The target is a bacterial DUF4258 domain-containing protein: MVDIETIQKRVQDGNYLVKSHAIIHALKEGFERQHIIEAVLNGKIIEEYPDSERVLICGNAILAKDVDIYLHVVCEYADPVYIEFVTAYIPDEIEWEKPPFKRRKR

The starting antibody Fv, with VH and VL each numbered sequentially, is: VH: QVQLQQSGAELVKPGASVKLSCKASGYSFLSHPMQWVKQRPGQGLEWIGEIYPINRGTNYNQKFKGKATLTVDTSSSTAYMQLSSLTSEDSAVYYCANEYKLNTYWGQGTTLTVSS VL: DVVMTQTPLSLPVSLGDQASISCRSSQSLVVENGVSYLHWYLQKPGQSPKLLIYKVSNRASGVPDRFSGSGSGTDFTLKISRVEAEDLGVYFCSQDSYVPVTFGGGTKLEIK

In silico complex, binder last:
């Protein structure tokens, strides 16, 4: 089991990996690598996928003065040193509550 | 444990469309992108694109934009690839694959034959 | 797109020989923290590809230790220390550092 403090410590120490796949996706949605890092560093684990050694983190990122958003970041913790940012996205309001820490009931 | 079960062989006419499926089991479908790969004899392997089930985000090889459309049905843990405006160049084996715990698992492949 | 060039295209061997396969990329595969997403696959006749080596030098689960990978930057090598009959097939390198993912053209390992 991983906790948020362990993930955040690794990220603070520079022990993370981001493939171009995630960066390209982020740019399509209007945010960048720095916003992914920011959201993880202030975020919470909102879903766990232990079979896959991955978690979903929700955190806040500041895009510009007085403009901020919530991001979701899928993180892999399988490597003992590095956290891998698998993907990041702006949560849609149909599937997620406001703020987007919980899926809406159907 | 991880299994990717692909739909059966297809024989179709030029100009038609086809939708191939890949049913996943043995892992958390939402947390892993699904990859699609084309293999023609003599041309090796070509990456078509990927889809992230958690938000349905996609990345496509530019070569396949407009040709391939990737979707998922998360309730059935199934990924789909639609190929449109088929030509003989689309005749190939198509694989789905995923990356899981520092490994790659592949479906058995679906053979598509486009014949006039 | 990153072009992946494999040599040789065909590699005839006797059982028990060492085999060496080269893969060269058109640009460095090194991304942040020194990691290169360079992978090796084996595809046996009538089968799907199977991962052998990931991130240059790490053996996938269940892969015998006679397989080893090395290299950096743009030049990568797969070695098989003692070829066995089950090792015959087509070997592919791939890079996943950049989109689109690209593959080498393959190397057929076959009996002399």
């Amino acid at each position: 089991m991983v906790d948020i403090e362990t993930i955040q410590k690794r990220v603070q120490d520079g022990n993370y990996l981001v493939k171009s796949h995630a960066i390209i996706h982020a740019l399509k949605e209007g945010f960048e690598r720095q916003h992914i890092i920011e959201a993880v560093l202030n975020g919470k684990i909102i879903e766990e996928y232990p079979d896959s050694e991955r978690v979903l983190i929700c955190g806040n990122a500041i895009l510009a003065k007085d403009v901020d958003i919530y991001l979701h970041v899928v993180c892999e913790y399988a490597d003992p040193v590095y956290i891998e940012f698998v993907t990041a996205y702006i949560p849609d309001e149909i599937e997620w509550e406001k703020p987007p820490f919980k899926r809406r009931k159907r | 444990q991880v299994q990717l079960q692909q739909s059966g062989a297809e024989l179709v006419k030029p100009g038609a469309s086809v939708k191939l499926s890949c049913k996943a089991s043995g892992y958390s479908f939402l947390s892993h992108p699904m990859q699609w790969v084309k293999q023609r004899p003599g041309q090796g392997l070509e990456w078509i694109g990927e889809i992230y089930p958690i938000n349905r985000g996609t990345n496509y090889n530019q070569k396949f934009k407009g040709k391939a459309t990737l979707t998922v049905d998360t309730s059935s843990s199934t990924a789909y690839m639609q190929l449109s405006s088929l030509t003989s160049e689309d005749s190939a084996v198509y694989y789905c694959a995923n990356e899981y715990k520092l490994n790659t698992y592949w479906g058995q492949g679906t053979t598509l034959t486009v014949s006039s | 797109d990153v072009v992946m060039t494999q040599t040789p295209l065909s590699l005839p061997v006797s059982l028990g020989d060492q085999a060496s396969i080269s893969c060269r990329s058109s640009q460095s595969l090194v991304v942040e923290n020194g990691v290169s997403y360079l992978h090796w696959y084996l595809q046996k006749p009538g089968q799907s590809p199977k991962l052998l080596i990931y991130k240059v030098s790490n053996r996938a689960s269940g892969v015998p230790d006679r397989f080893s990978g090395s290299g950096s930057g743009t030049d990568f090598t797969l070695k098989i220390s003692r070829v066995e009959a089950e090792d015959l097939g087509v070997y592919f390198c791939s890079q996943d550092s950049y989109v689109p993912v690209t593959f080498g053209g393959g190397t057929k390992l076959e009996i002399k």

All structures and binding effects here are predictions, not measurements, and may be mistaken.

Q: The first reference is the starting design, where VH Tyr100 in CDR-H3 lies against the target's Asp51 and Ser52 and hydrogen-bonds to the Asp51 backbone. Does Y100R favour binding or disfavour it?

A: Neither, the prediction suggests, so the reference stays. Arginine keeps the backbone bond but gives up the packing, and forms no salt bridge with Asp51. The ring appears dispensable.

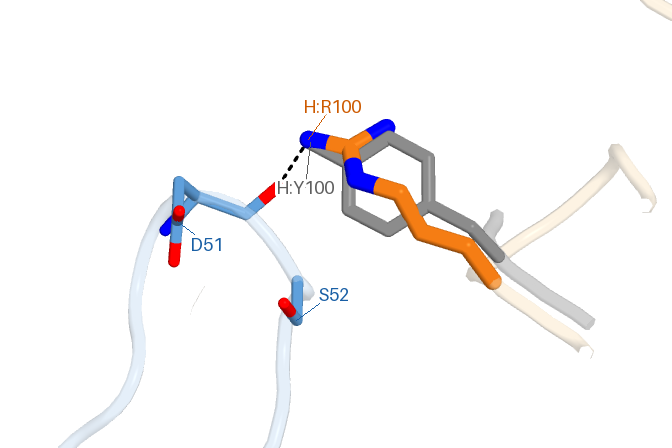
VH Y100R beside the target's Asp51 and Ser52, with the old side chain gray, the new one orange and target residues blue. Dashes in these pictures mark polar contacts in a single prediction; the text counts only contacts that most of the models share.

Q: VL Asp96, in CDR-L3, forms a salt bridge with the target's Lys19 and a hydrogen bond with His21. Is binding preserved in the D96F variant?

A: No, it is predicted to be greatly reduced. The complex cannot be modelled with confidence, so the new contacts are unknown. Phenylalanine offers no carboxylate to replace those polar links.

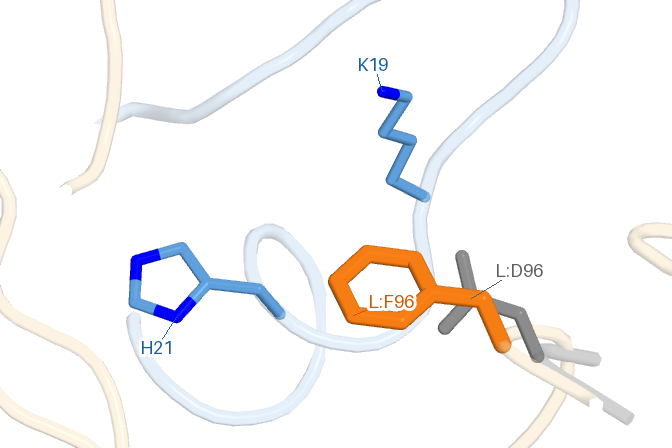
VL D96F with the target's Lys19 and His21.

Q: Would VL D96S, a small polar substitution facing the same Lys19 and His21, bind less well than the reference?

A: Yes, far less well by prediction, again without a reliable binding arrangement. Since a small residue fares as poorly as a large one, the missing charge is a likelier cause than crowding.

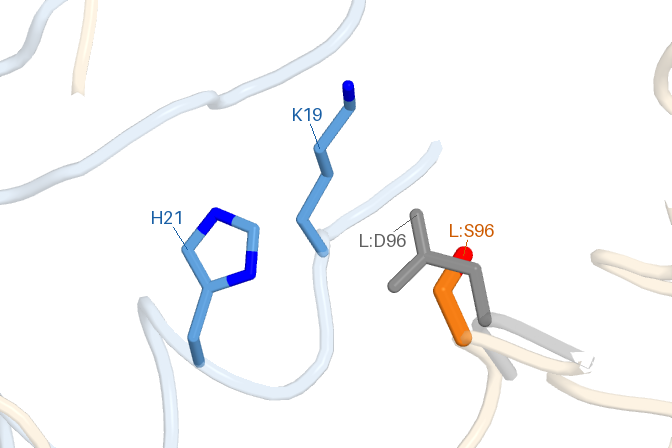
VL D96S with the target's Lys19 and His21.

Q: VH Tyr52, in CDR-H2, rests on the target's strand residues Val86 and Thr87. Is Y52W likely to strengthen binding?

A: No, it is expected to weaken it sharply. No dependable model of the complex emerges. Tryptophan's larger double ring may not fit the space that tyrosine occupies.

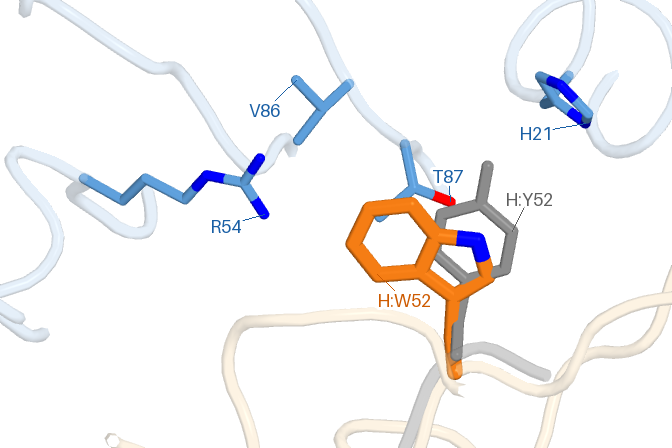
VH Y52W with the target's His21, Arg54, Val86 and Thr87.

Q: VH Asn55, also in CDR-H2, hydrogen-bonds to the target's His25 and packs against Tyr89. Compared with the reference, does N55D improve binding?

A: Yes, predicted binding improves, and this candidate becomes the reference. Aspartate keeps both contacts and may be a better acceptor for His25. However, it sits near the like-charged Glu29 of the target, and VH His32 loses its hydrogen bonds to the target's Ser52 and Arg54. The contacts do not fully explain the gain.

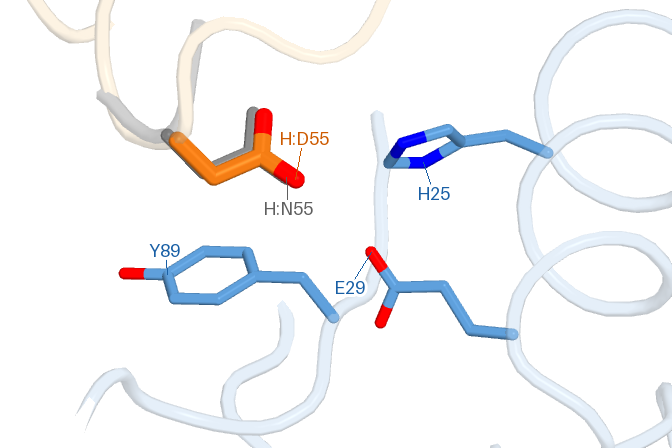
VH N55D with the target's His25, Glu29 and Tyr89.

Q: VH Asp55 now touches the target's His25 and Tyr89, with Glu29 nearby. Does D55G favour binding or disfavour it?

A: It disfavours it in the prediction, and aspartate stays. Glycine removes the like-charge pairing, but loses the His25 bond and only grazes Tyr89. Nearby VH Ile54 also slips off the target's Val74. Side-chain contact here seems worth more than relief from repulsion.

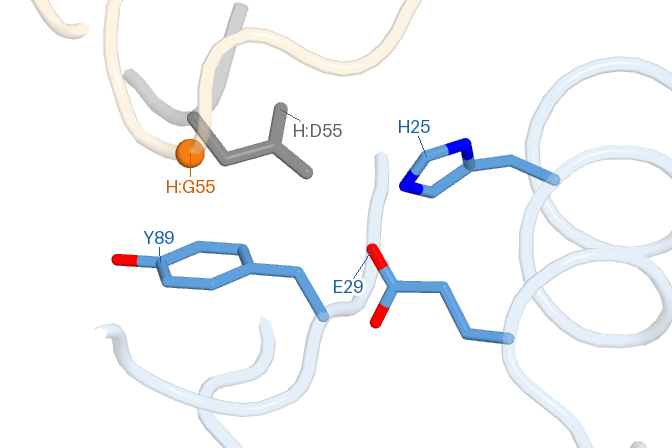
VH D55G with the target's His25, Glu29 and Tyr89.

Q: VL Asp96 still pairs with the target's Lys19. Is binding preserved with a flexible side chain there, in the D96M variant?

A: No, modelled binding is reduced. Methionine loses the salt bridge and merely brushes the target's Ser20, while VL Val99 loses its backbone bond to that serine. Aromatic, small and flexible replacements all lose ground, which points to a need for negative charge.

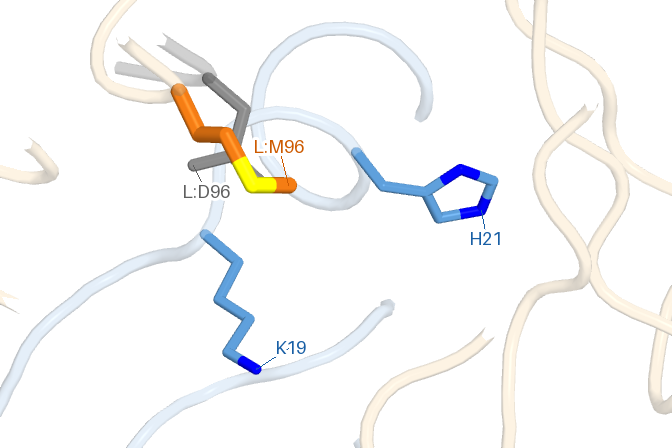
VL D96M with the target's Lys19 and His21.

Q: VH Pro33, in CDR-H1, makes only glancing contact with the target's Arg54 and Val86. Would the P33E variant bind less well than the reference?

A: No, it is predicted to bind better, and it becomes the reference. Glutamate forms a salt bridge with Arg54, and neighbouring VH His32 regains its bonds to the target's Ser52 and Arg54. The benefit probably comes from placing a complementary charge at an underused position.

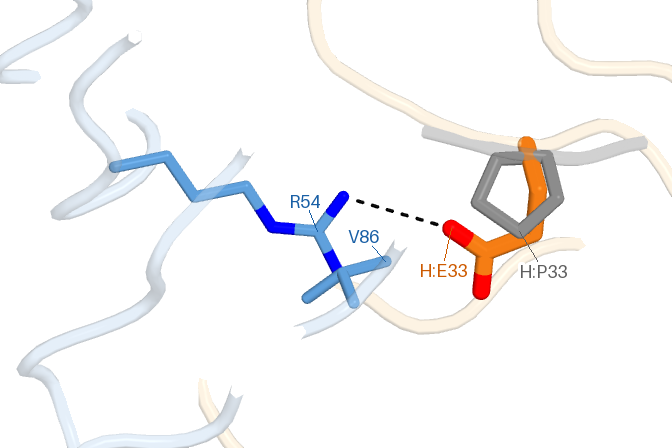
VH P33E with the target's Arg54 and Val86.

Q: VH Tyr52 continues to cover the target's Val86 and Thr87. Is Y52E likely to strengthen binding?

A: No, it probably weakens it, so tyrosine stays. Glutamate touches Thr87 but loses Val86 and finds no salt-bridge partner. A carboxylate is costly to strip of water, and this largely nonpolar patch seems to offer little in return.

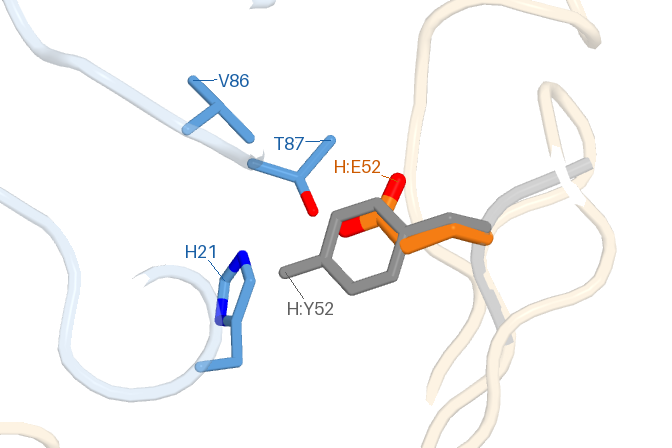
VH Y52E with the target's His21, Val86 and Thr87.

Q: VH Ser31, in CDR-H1, packs against the target's Tyr49, and its backbone hydrogen-bonds to Arg54. Does the S31P version improve on the reference?

A: Yes, computed binding improves, and proline is carried forward. It keeps both interactions and adds packing against Arg54. Its ring plausibly supplies nonpolar surface and steadies the loop, while its carbonyl can still accept a hydrogen bond.

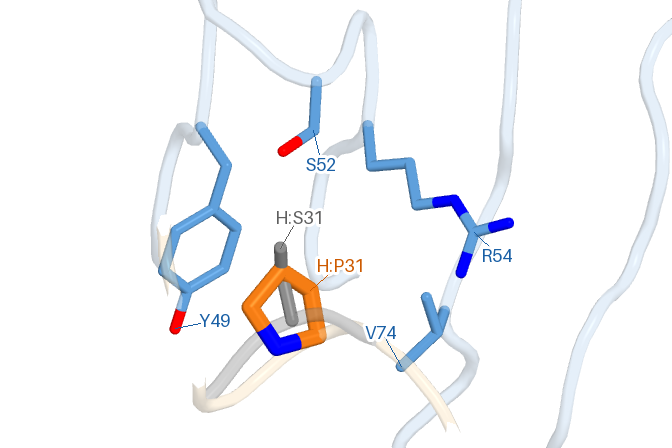
VH S31P with the target's Tyr49, Ser52, Arg54 and Val74.

Q: In this reference, VH Tyr52 packs against the target's Thr87. Does Y52F favour binding or disfavour it?

A: Neither, it seems: predicted binding is similar, and the reference stands. Phenylalanine contacts both Val86 and Thr87. Alongside the tryptophan and glutamate candidates, this suggests that a single aromatic ring matters and the hydroxyl does not.

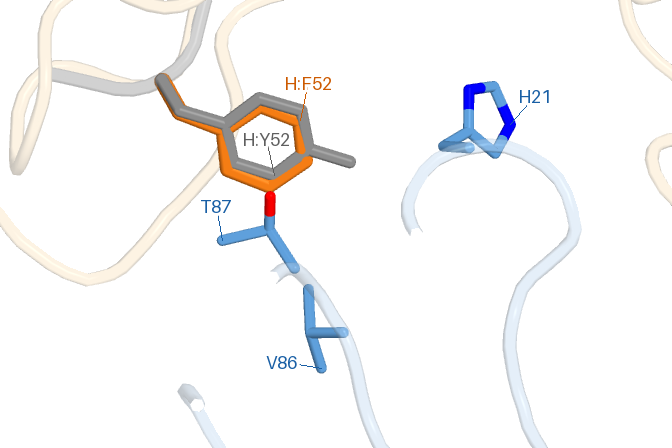
VH Y52F with the target's His21, Val86 and Thr87.

Q: VH Tyr27, in CDR-H1, hardly reaches the target's Asp51. Is binding preserved in the Y27D variant?

A: Yes, it is essentially preserved in the prediction, and the substitution is not kept. Aspartate packs against Asp51, bringing like charges together, while VH Lys101 gains a bond to the Asp51 backbone. These effects may offset each other.

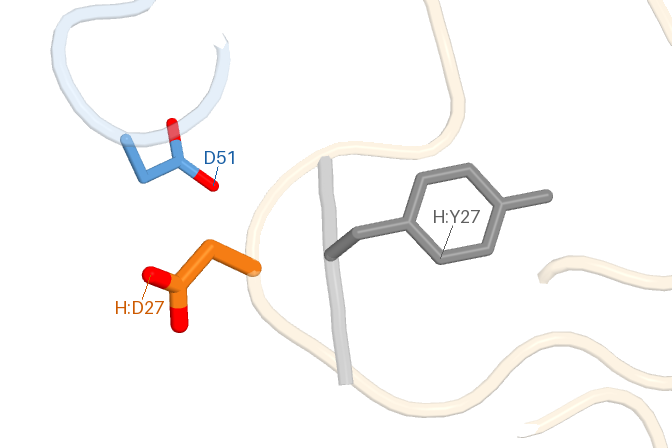
VH Y27D with the target's Asp51.

Q: VH Asn59, in CDR-H2, hydrogen-bonds to the target's Lys28 and the backbone of His21. Would the N59D variant bind less well than the reference?

A: No, it is expected to bind about as well, and asparagine stays. Aspartate forms a salt bridge with Lys28 but, lacking an amide donor, loses the backbone bond. The exchange looks even.

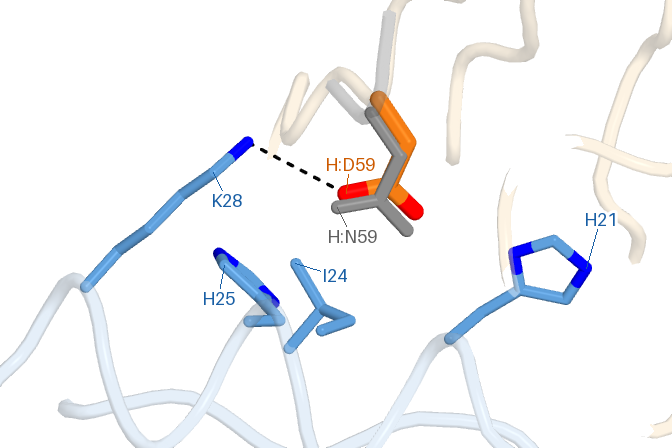
VH N59D with the target's His21, Ile24, His25 and Lys28.

Q: VH Ser28, in CDR-H1, touches the target's Tyr49 and hydrogen-bonds to Asp51 through both side chain and backbone. Is S28R likely to strengthen binding?

A: No, it is probably neutral, and the reference is unchanged. Arginine keeps the Tyr49 contact but loses the Asp51 bonds without forming a salt bridge there. Elsewhere, VH Arg56 pairs with the target's Glu95, which may compensate.

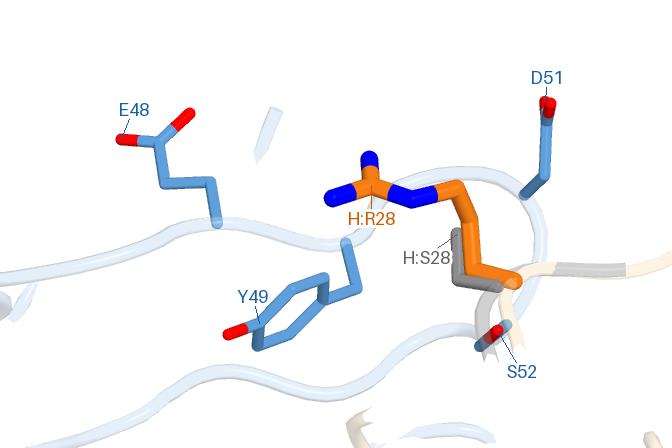
VH S28R with the target's Glu48, Tyr49, Asp51 and Ser52.

Q: VH Ile54, in CDR-H2, nestles against the target's Leu56, Val74 and Tyr89. Compared with the reference, does I54Y improve binding?

A: No, predicted binding declines steeply, and isoleucine stays. Tyrosine keeps those partners and adds packing and a hydrogen bond with the target's Tyr49, yet VL Asp96 loses contact with the target's His21. The local contacts do not explain the drop. The larger ring may shift how the whole Fv sits.

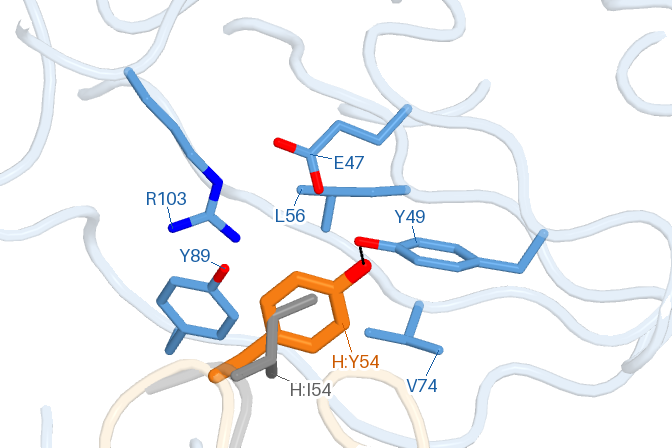
VH I54Y with the target's Glu47, Tyr49, Leu56, Val74, Tyr89 and Arg103.

The best design overall carries VH S31P, P33E and N55D, and is predicted to bind far better than the start: VH: QVQLQQSGAELVKPGASVKLSCKASGYSFLPHEMQWVKQRPGQGLEWIGEIYPIDRGTNYNQKFKGKATLTVDTSSSTAYMQLSSLTSEDSAVYYCANEYKLNTYWGQGTTLTVSS VL: DVVMTQTPLSLPVSLGDQASISCRSSQSLVVENGVSYLHWYLQKPGQSPKLLIYKVSNRASGVPDRFSGSGSGTDFTLKISRVEAEDLGVYFCSQDSYVPVTFGGGTKLEIK

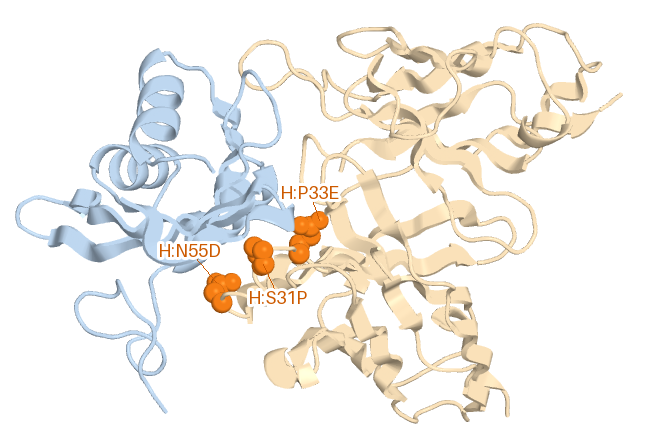
The final complex, with the target pale blue, the binder pale orange and the side chains that differ from the start as orange spheres.

For this target, the predictions favour acidic side chains that reach its basic residues: VL Asp96 for Lys19 and His21, and VH Glu33 for Arg54. In the final model, VH Glu99 also pairs with the target's Lys19, and VL Glu32 with its Arg33. Aspartate is preferred at VH 55, against the target's Tyr89, although the reason is uncertain and its His25 bond is absent from that model.

The nonpolar contacts appear to need a close fit. The predictions favour proline at VH 31 against the target's Tyr49 and Arg54, tyrosine or phenylalanine at VH 52 over Thr87, and isoleucine at VH 54 against Leu56, Val74 and Tyr89. VH 27, 28, 59 and 100 tolerate the charged substitutions tried, without clear gain.

The changes to avoid, by these predictions, are removing the charge at VL 96, enlarging the residue at VH 52 or 54, placing glutamate at VH 52, and cutting VH 55 back to glycine.